# Fitting an antibody to a lysine and its aromatic neighbors

A surface lysine poses a mixed chemical problem: its charged tip suits water or polar partners, while its hydrocarbon stem can lie against nonpolar groups. The site here, on an EfeO-type cupredoxin-like domain-containing protein from Candidatus Azambacteria, sets lysines among tyrosines and small hydrophobic residues. Every structure and binding effect below comes from computation, not measurement.

Target sequence: MHQVLIKNSVYAPPTIIVKSGDTIQWINQDKVSHTTTSVKGLFNSGTIQSGGKWVYKINLKKGVYQYYCAIHPNKMKGTLTVE

Starting antibody Fv: VH: EVKLLESGGGLVQPGGSLKLSCAASGFTFSDHWMNWVRQAPGKGLEWIGEIGKPGSLINYTPSLKDKFIISRDNAKNTLYLQMIKVRSEDTALYYCVRETTGENYGFSWGQGTLVTVSA VL: QAVVTQESALTTSPGETVTLTCRSSTGAVTDSHLPNWVQEKPDHLFTGLIGGTSKRVPGVPARFSGSLIGDKAALTITGAQTEDEAIYFCALYYSFQYVFGGGTKLTVL

Structure prediction before any mutation:
């Protein structure tokens, strides 16, 4: 289980390396809502409420995938590398 | 039929500004990522930036970030490019490019609008 | 920033199969780079051919196909025609931006 924290409108770590079949958990530690939304439509958490989390089992081919918060799109960006 | 019509090009002096428009029809504009691309005389293609669907994620080629502002008006099916403090190297044809993602990837191109920066 | 490299020029003949390649300075090209192929004809007429590595844009002739070959994206023209003489650009998506290659001038003699 990999973990990405969302705090102060930042994904931490902003870049993560995983293998297909691994599981990632995004945990929202802010008082506002966030999302984990891939560029070009490959995955989307929907709204992650304050104190909530989103768990995603990786079903992606090897590659480098960019994602962002659809609520704060220009401030909050991350990268998911699948090996 | 997908149609993209760029307008607003023309002659502009160095240091000036110009706002380009792209009128879109024949598809659901708000469902698509949109891009600006330019080609200077005798040169290849340079991607300027993109603007996403709802949520309006906007990304630029890093070296161009402070020179351009991309925006869209989904109610008017229109994409915009604001050019700031233009220089002679900004002389180019500017293209509006629709990007389809998901199962039917691909680019659809407009005809371009010419911007000429000359003293 | 990523550099995208294409052959500067290739020559083929009508009926022949030709393959154009698209290389990234960042490493192997994958589907996640969203390889796109675009044709430029005179005067500055751009037509999208392929997106997402291999997805043919509607209306593009079946002789155009896209793939990954080794570490590169590839555009293959099977049975080249004289009207295929054009400049072909690839674009790869990396770090929230597309980067175009320098283009390949294809001559069909």
């Amino acid at each position: 289980m990999h973990q990405v924290l969302i705090k102060n409108s930042v994904y931490a770590p902003p870049t993560i390396i995983v293998k297909s079949g691994d599981t990632i958990q995004w945990i929202n530690q802010d008082k506002v809502s966030h999302t984990t939304t891939s560029v070009k439509g490959l995955f989307n958490s929907g709204t992650i409420q304050s104190g909530g989390k989103w768990v995603y089992k990786i079903n992606l081919k090897k590659g480098v995938y960019q994602y962002y918060c659809a609520i704060h799109p220009n401030k909050m960006k991350g990268t998911l590398t699948v090996e | 039929e997908v149609k993209l019509l760029e307008s607003g090009g023309g002659l502009v002096q160095p240091g000036g500004s110009l706002k380009l428009s792209c009128a879109a029809s024949g598809f659901t504009f708000s469902d698509h990522w949109m891009n600006w691309v330019r080609q200077a005389p005798g040169k290849g293609l340079e991607w300027i930036g993109e603007i996403g669907k709802p949520g309006s994620l906007i990304n630029y080629t890093p070296s161009l970030k402070d020179k351009f502002i991309i925006s869209r008006d989904n109610a008017k099916n229109t994409l915009y490019l604001q050019m700031i403090k233009v220089r002679s190297e900004d002389t180019a044809l500017y293209y509006c490019v629709r990007e389809t993602t998901g199962e039917n990837y691909g680019f659809s191109w407009g005809q371009g609008t010419l911007v000429t920066v000359s003293a | 920033q990523a550099v995208v490299t294409q052959e500067s020029a290739l020559t083929t003949s009508p009926g022949e199969t030709v393959t154009l390649t698209c290389r990234s300075s960042t490493g192997a090209v994958t589907d996640s780079h969203l390889p796109n192929w675009v044709q430029e004809k005179p005067d500055h007429l751009f037509t999208g051919l392929i997106g997402g590595t291999s997805k043919r844009v509607p209306g593009v002739p079946a002789r155009f196909s896209g793939s990954l070959i080794g570490d590169k994206a590839a555009l293959t023209i099977t049975g080249a025609q004289t009207e295929d003489e054009a400049i072909y650009f690839c674009a790869l998506y990396y770090s929230f931006q597309y980067v175009f290659g320098g283009g390949t001038k294809l001559t069909v003699l």

Numbering is sequential along each chain. At the start, heavy-chain E50 and E99 form salt bridges with target K40, while heavy-chain W33 and light-chain Y93 rest against target V39 and K40. Each step mutates the incumbent, the best design so far, and is judged against it.

## The pocket around target K40

Step 1 combines heavy-chain H32Y with light-chain L34F, and the modeled complex suggests that the pair tightens binding. Heavy-chain position 32 makes no lasting contact in either form. In CDR-L1, light-chain L34 met only target K40, whereas the broader F34 ring also reaches target L42 and Y65.

The surroundings shift too. Heavy-chain G102 and Y105 gain hydrogen bonds to the target K40 backbone, and heavy-chain W33 trades K40 for target Y68. Heavy-chain E50 loses its salt bridge and E99 its packing against that lysine. Wider nonpolar coverage is a plausible cause of the gain, though neither mutation is tested alone. Both carry forward.

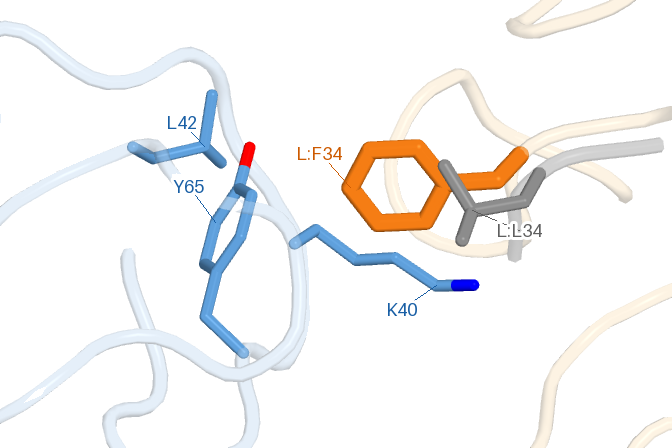
Light-chain L34F beside target K40, L42 and Y65, with the old side chain gray, the new one orange and target residues blue. Here and below, any dashes link polar atoms that lie close in one sampled model; the description keeps to bonds found in a majority of the models.

If light-chain Y98I is introduced in step 2, the predicted verdict is severe impairment. This CDR-L3 tyrosine hydrogen-bonds to target K40, and the variant cannot be placed reliably on the target. Isoleucine lacks both the hydroxyl and the ring's reach, so either loss could matter. The incumbent stays.

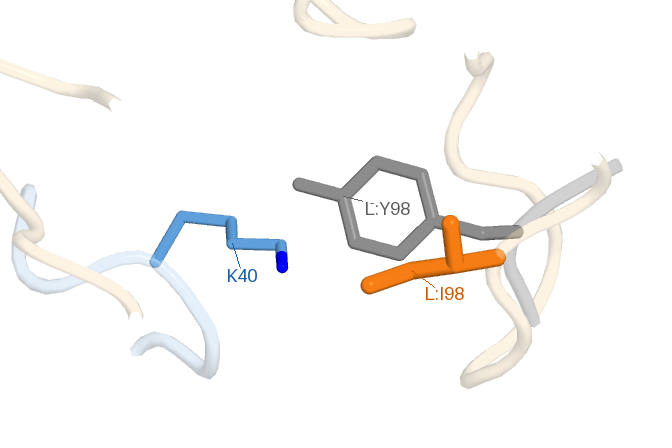
Light-chain Y98I near target K40.

In step 3, heavy-chain Y105E with light-chain S95N is predicted to hinder binding. Heavy-chain E105 gives up the tyrosine's hydrogen bond to the target K40 backbone, while light-chain position 95 only grazes target Q66 either way. Heavy-chain E50 regains its salt bridge, but light-chain Y98 loses its bond to K40, and packing against target V39 and Q66 thins. An added acid near a lysine need not find a partner. Both mutations are dropped.

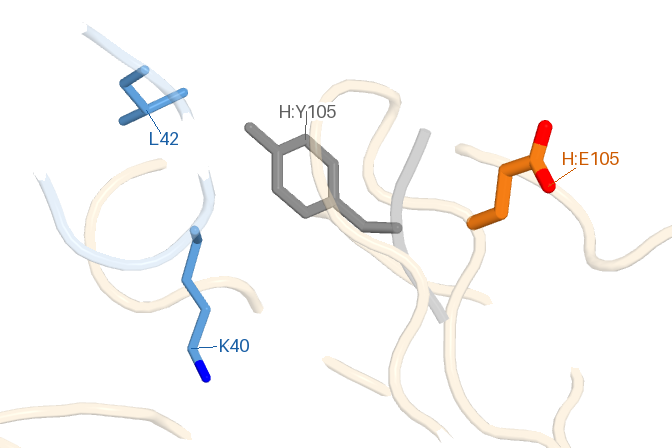
Heavy-chain Y105E near target K40 and L42.

Step 4 pairs light-chain F34Y and F96Q, which modeling suggests greatly loosens binding. Light-chain F34 covered target K40, L42 and Y65, and F96, in CDR-L3, covered target V39, Q66 and K77. The variant has no dependable bound arrangement. Both mutations add polarity to packing surfaces, a possible cost, and neither is kept.

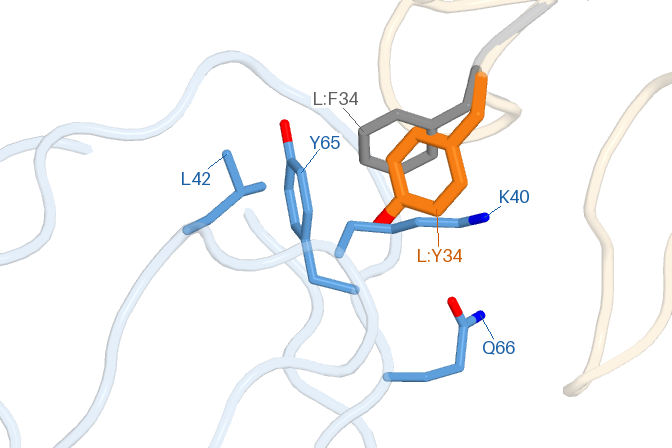
Light-chain F34Y, laid onto the earlier design's pose, with target K40, L42, Y65 and Q66.

With light-chain F34G and F96S in step 5, the forecast is a large impairment. No trustworthy complex emerges. Glycine and serine are too small to cover what the rings did, which probably explains the result, although each position's share is unknown. The incumbent keeps both phenylalanines.

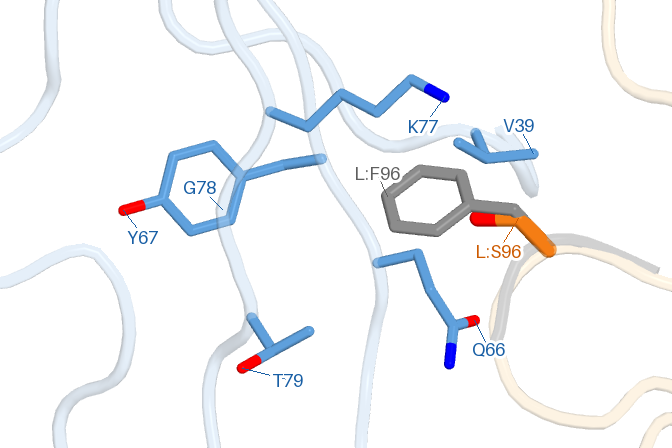
Light-chain F96S, laid onto the earlier design's pose, near target V39, Q66 and K77.

## The target Y68 face and the central loops

For this binder, heavy-chain G52N, step 6, is predicted to help binding. The CDR-H2 glycine had no regular contact, and the asparagine brushes target Y68, while heavy-chain I58 loses a backbone hydrogen bond to target N74. An amide is a reasonable neighbor for a tyrosine, but so light a touch hardly explains the gain. This becomes the incumbent.

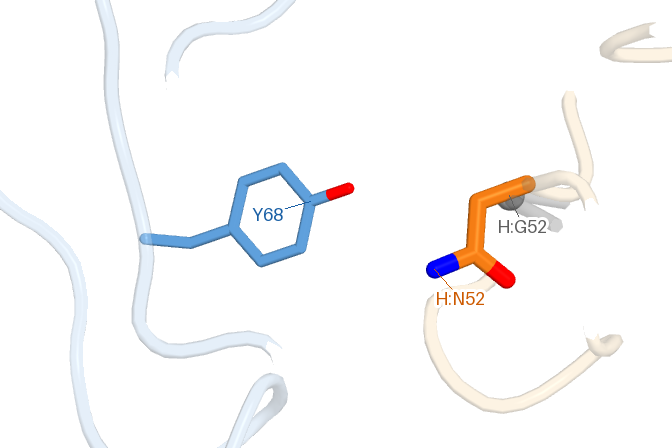
Heavy-chain G52N beside target Y68.

Step 7 brings heavy-chain T101S and G102L, and the model suggests looser binding. In CDR-H3, T101 lay against target K40, and the smaller serine does not. Heavy-chain L102 reaches target L42 but lacks the glycine's backbone-to-backbone hydrogen bond with K40. The new hydrophobic contact apparently fails to repay these losses, and the pair is discarded.

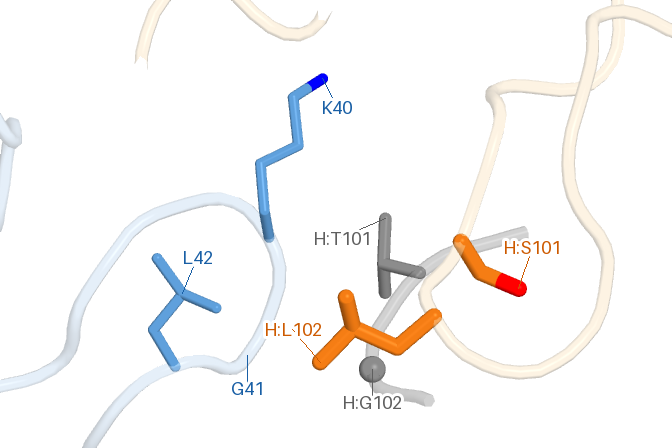
Heavy-chain G102L and T101S near target K40, G41 and L42.

If heavy-chain Y105F and light-chain S32D are introduced in step 8, the computed verdict is severe impairment. In this incumbent, heavy-chain Y105 only skims target K40 and L42. Light-chain S32 fits against target G63, V64 and Y65 and hydrogen-bonds to the V64 backbone. The variant's placement is uncertain. A charge pressed against that strand could be costly, but the lost tyrosine hydroxyl cannot be excluded. Neither mutation stays.

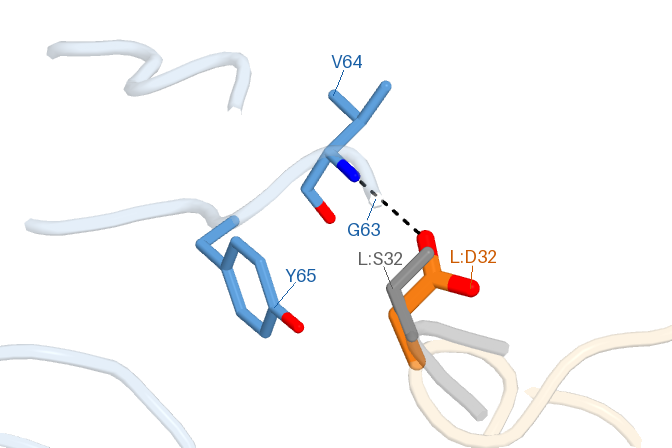
Light-chain S32D beside target G63, V64 and Y65.

In step 9, heavy-chain W33L is expected to hinder binding. The CDR-H1 tryptophan spans target V39 and Y68, whereas leucine just grazes V39. This single mutation suggests that the position needs breadth as well as hydrophobicity, and tryptophan remains.

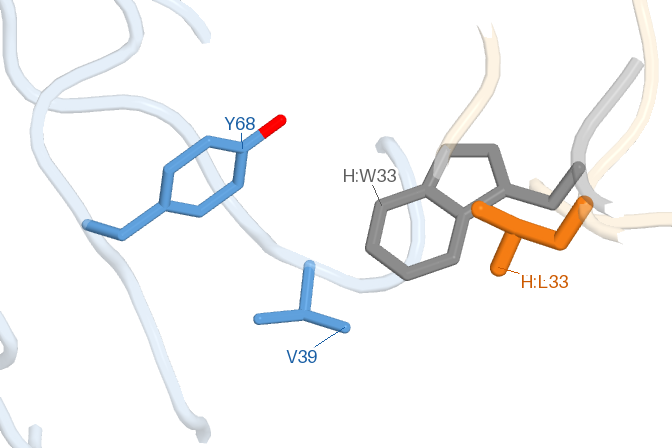
Heavy-chain W33L with target V39 and Y68.

Step 10 joins heavy-chain T101M to light-chain Y93L, and modeling points to much looser binding. Both original residues bordered target K40, with light-chain Y93 also covering target V39. No credible complex is found. A longer methionine might crowd the pocket, or leucine might be a poor substitute for a flat ring. The incumbent stands.

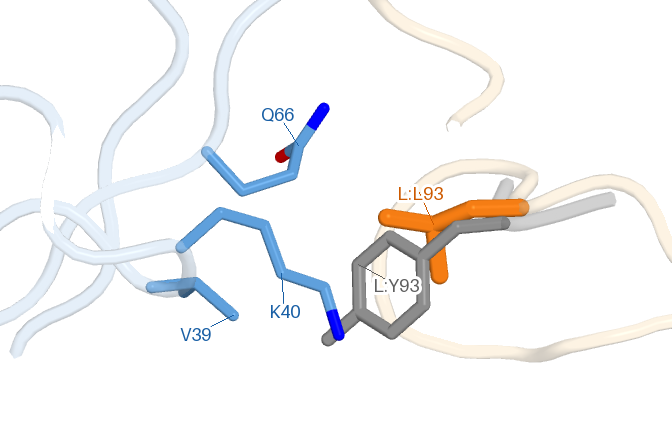
Light-chain Y93L near target V39, K40 and Q66.

With heavy-chain N52T and L57I in step 11, the predicted verdict is a large impairment. Yet T52 still brushes target Y68, and I57 still meets target Y68 and P73, so the local contacts do not explain it. Elsewhere, light-chain Y98 loses its hydrogen bond to target K40 and heavy-chain E50 regains its salt bridge, as in step 3, hinting at a less favorable seating of the lysine. Both mutations are dropped.

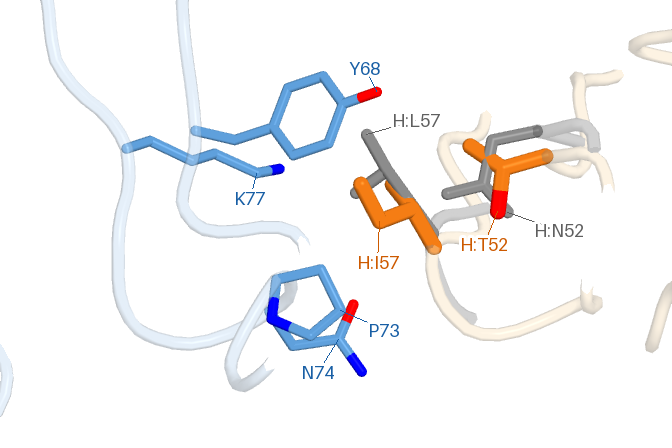
Heavy-chain L57I and N52T near target Y68, P73, N74 and K77.

## The CDR-H2 and CDR-L1 flanks, and CDR-H3

In step 12, heavy-chain L57F with light-chain S32G is predicted to help binding. Heavy-chain F57 keeps target Y68 and P73 and adds target K77, a patch of rings and a lysine stem well suited to an aromatic. Light-chain G32 loses the serine's hydrogen bond and only skims target K62 through Y65, while light-chain D31 loses its salt bridge to target K61. The new ring may outweigh those losses, though the glycine could also contribute. Both carry forward.

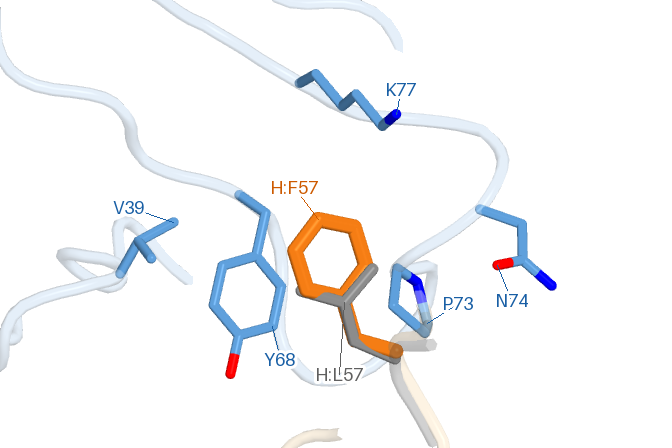
Heavy-chain L57F near target Y68, P73 and K77.

Step 13 introduces light-chain G32F and F34I, which the model suggests sharply loosens binding. The variant has no reliable position on the target. A bulky ring may not fit where glycine skirted target K62 through Y65, and isoleucine may not cover target K40, L42 and Y65 as phenylalanine did. Neither is retained.

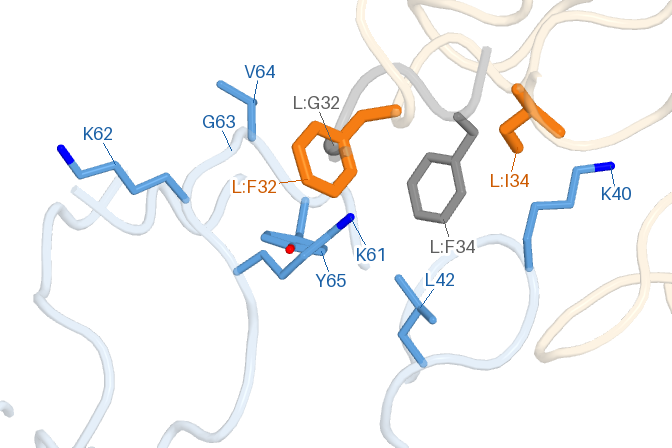
Light-chain G32F and F34I near target K40, L42 and K61 through Y65.

If heavy-chain N104Q is introduced in step 14, the forecast is essentially no change. Neither amide makes lasting contact with the target from this CDR-H3 position, so the extra length probably matters little. The incumbent keeps asparagine.

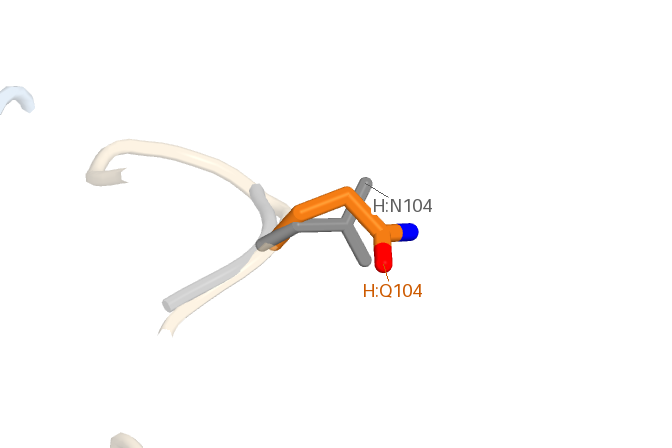
Heavy-chain N104Q, with no target residue close enough to be drawn.

For this binder, heavy-chain S56N, step 15, is computed to help binding. The CDR-H2 serine only brushed target A70, P73 and N74. Asparagine hydrogen-bonds to the A70 backbone and settles against P73, apparently because its amide reaches farther. This becomes the incumbent.

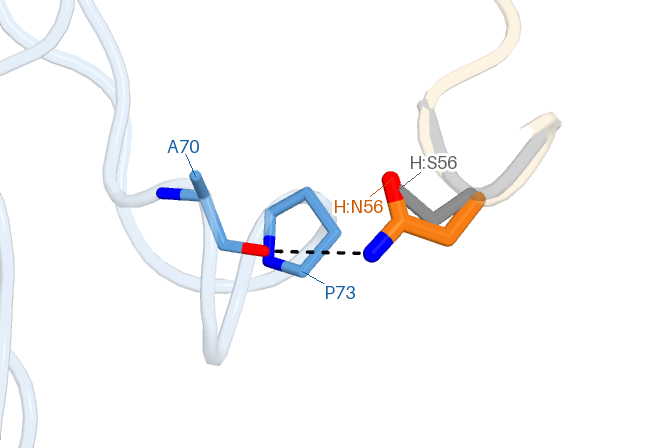
Heavy-chain S56N beside target A70 and P73.

Step 16 is heavy-chain Y105Q, and the modeled complex suggests little change in binding. The tyrosine's hydrogen bond to the target K40 backbone gives way to faint contact with K40 and L42, while light-chain Y98 gains packing against K40. That bond therefore seems dispensable, so its loss alone is unlikely to explain step 3. Tyrosine stays.

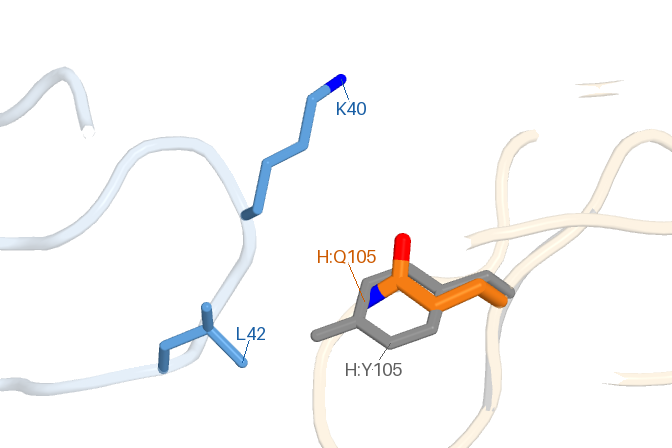
Heavy-chain Y105Q near target K40 and L42.

## The whole interface

The best design is the one from step 15, carrying heavy-chain H32Y, G52N, S56N and L57F with light-chain S32G and L34F. It is predicted to bind far better than the start, with a confidently modeled interface in which heavy-chain N52 hydrogen-bonds to target Y68.

Final design: VH: EVKLLESGGGLVQPGGSLKLSCAASGFTFSDYWMNWVRQAPGKGLEWIGEINKPGNFINYTPSLKDKFIISRDNAKNTLYLQMIKVRSEDTALYYCVRETTGENYGFSWGQGTLVTVSA VL: QAVVTQESALTTSPGETVTLTCRSSTGAVTDGHFPNWVQEKPDHLFTGLIGGTSKRVPGVPARFSGSLIGDKAALTITGAQTEDEAIYFCALYYSFQYVFGGGTKLTVL

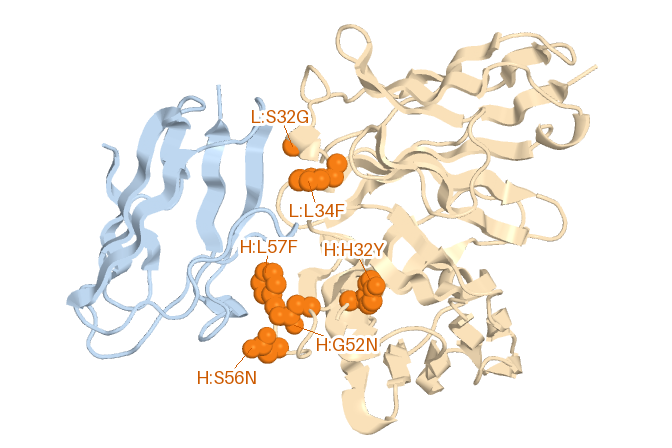
The whole final complex, with the target pale blue, the binder pale orange and side chains that differ from the start as orange spheres.

The predictions favor enclosing target K40 with both polar and nonpolar partners. Heavy-chain E99 supplies a salt bridge, light-chain Y98 a hydrogen bond and heavy-chain G102 a backbone pairing. Heavy-chain T101 and light-chain F34 and Y93 provide the walls.

Across target V39, Q66, Y68, P73 and K77, they favor broad aromatics at heavy-chain 33 and 57 and light-chain 96, with asparagines at heavy-chain 52 and 56 for target Y68 and the A70 backbone. Heavy-chain 104 and 105 tolerate glutamine.

The clearest things to avoid are aliphatic replacements for heavy-chain W33 and light-chain Y98. Paired mutations also caution, less decisively, against removing the other light-chain rings, placing bulk or charge at light-chain 32, and adding an acid at heavy-chain 105.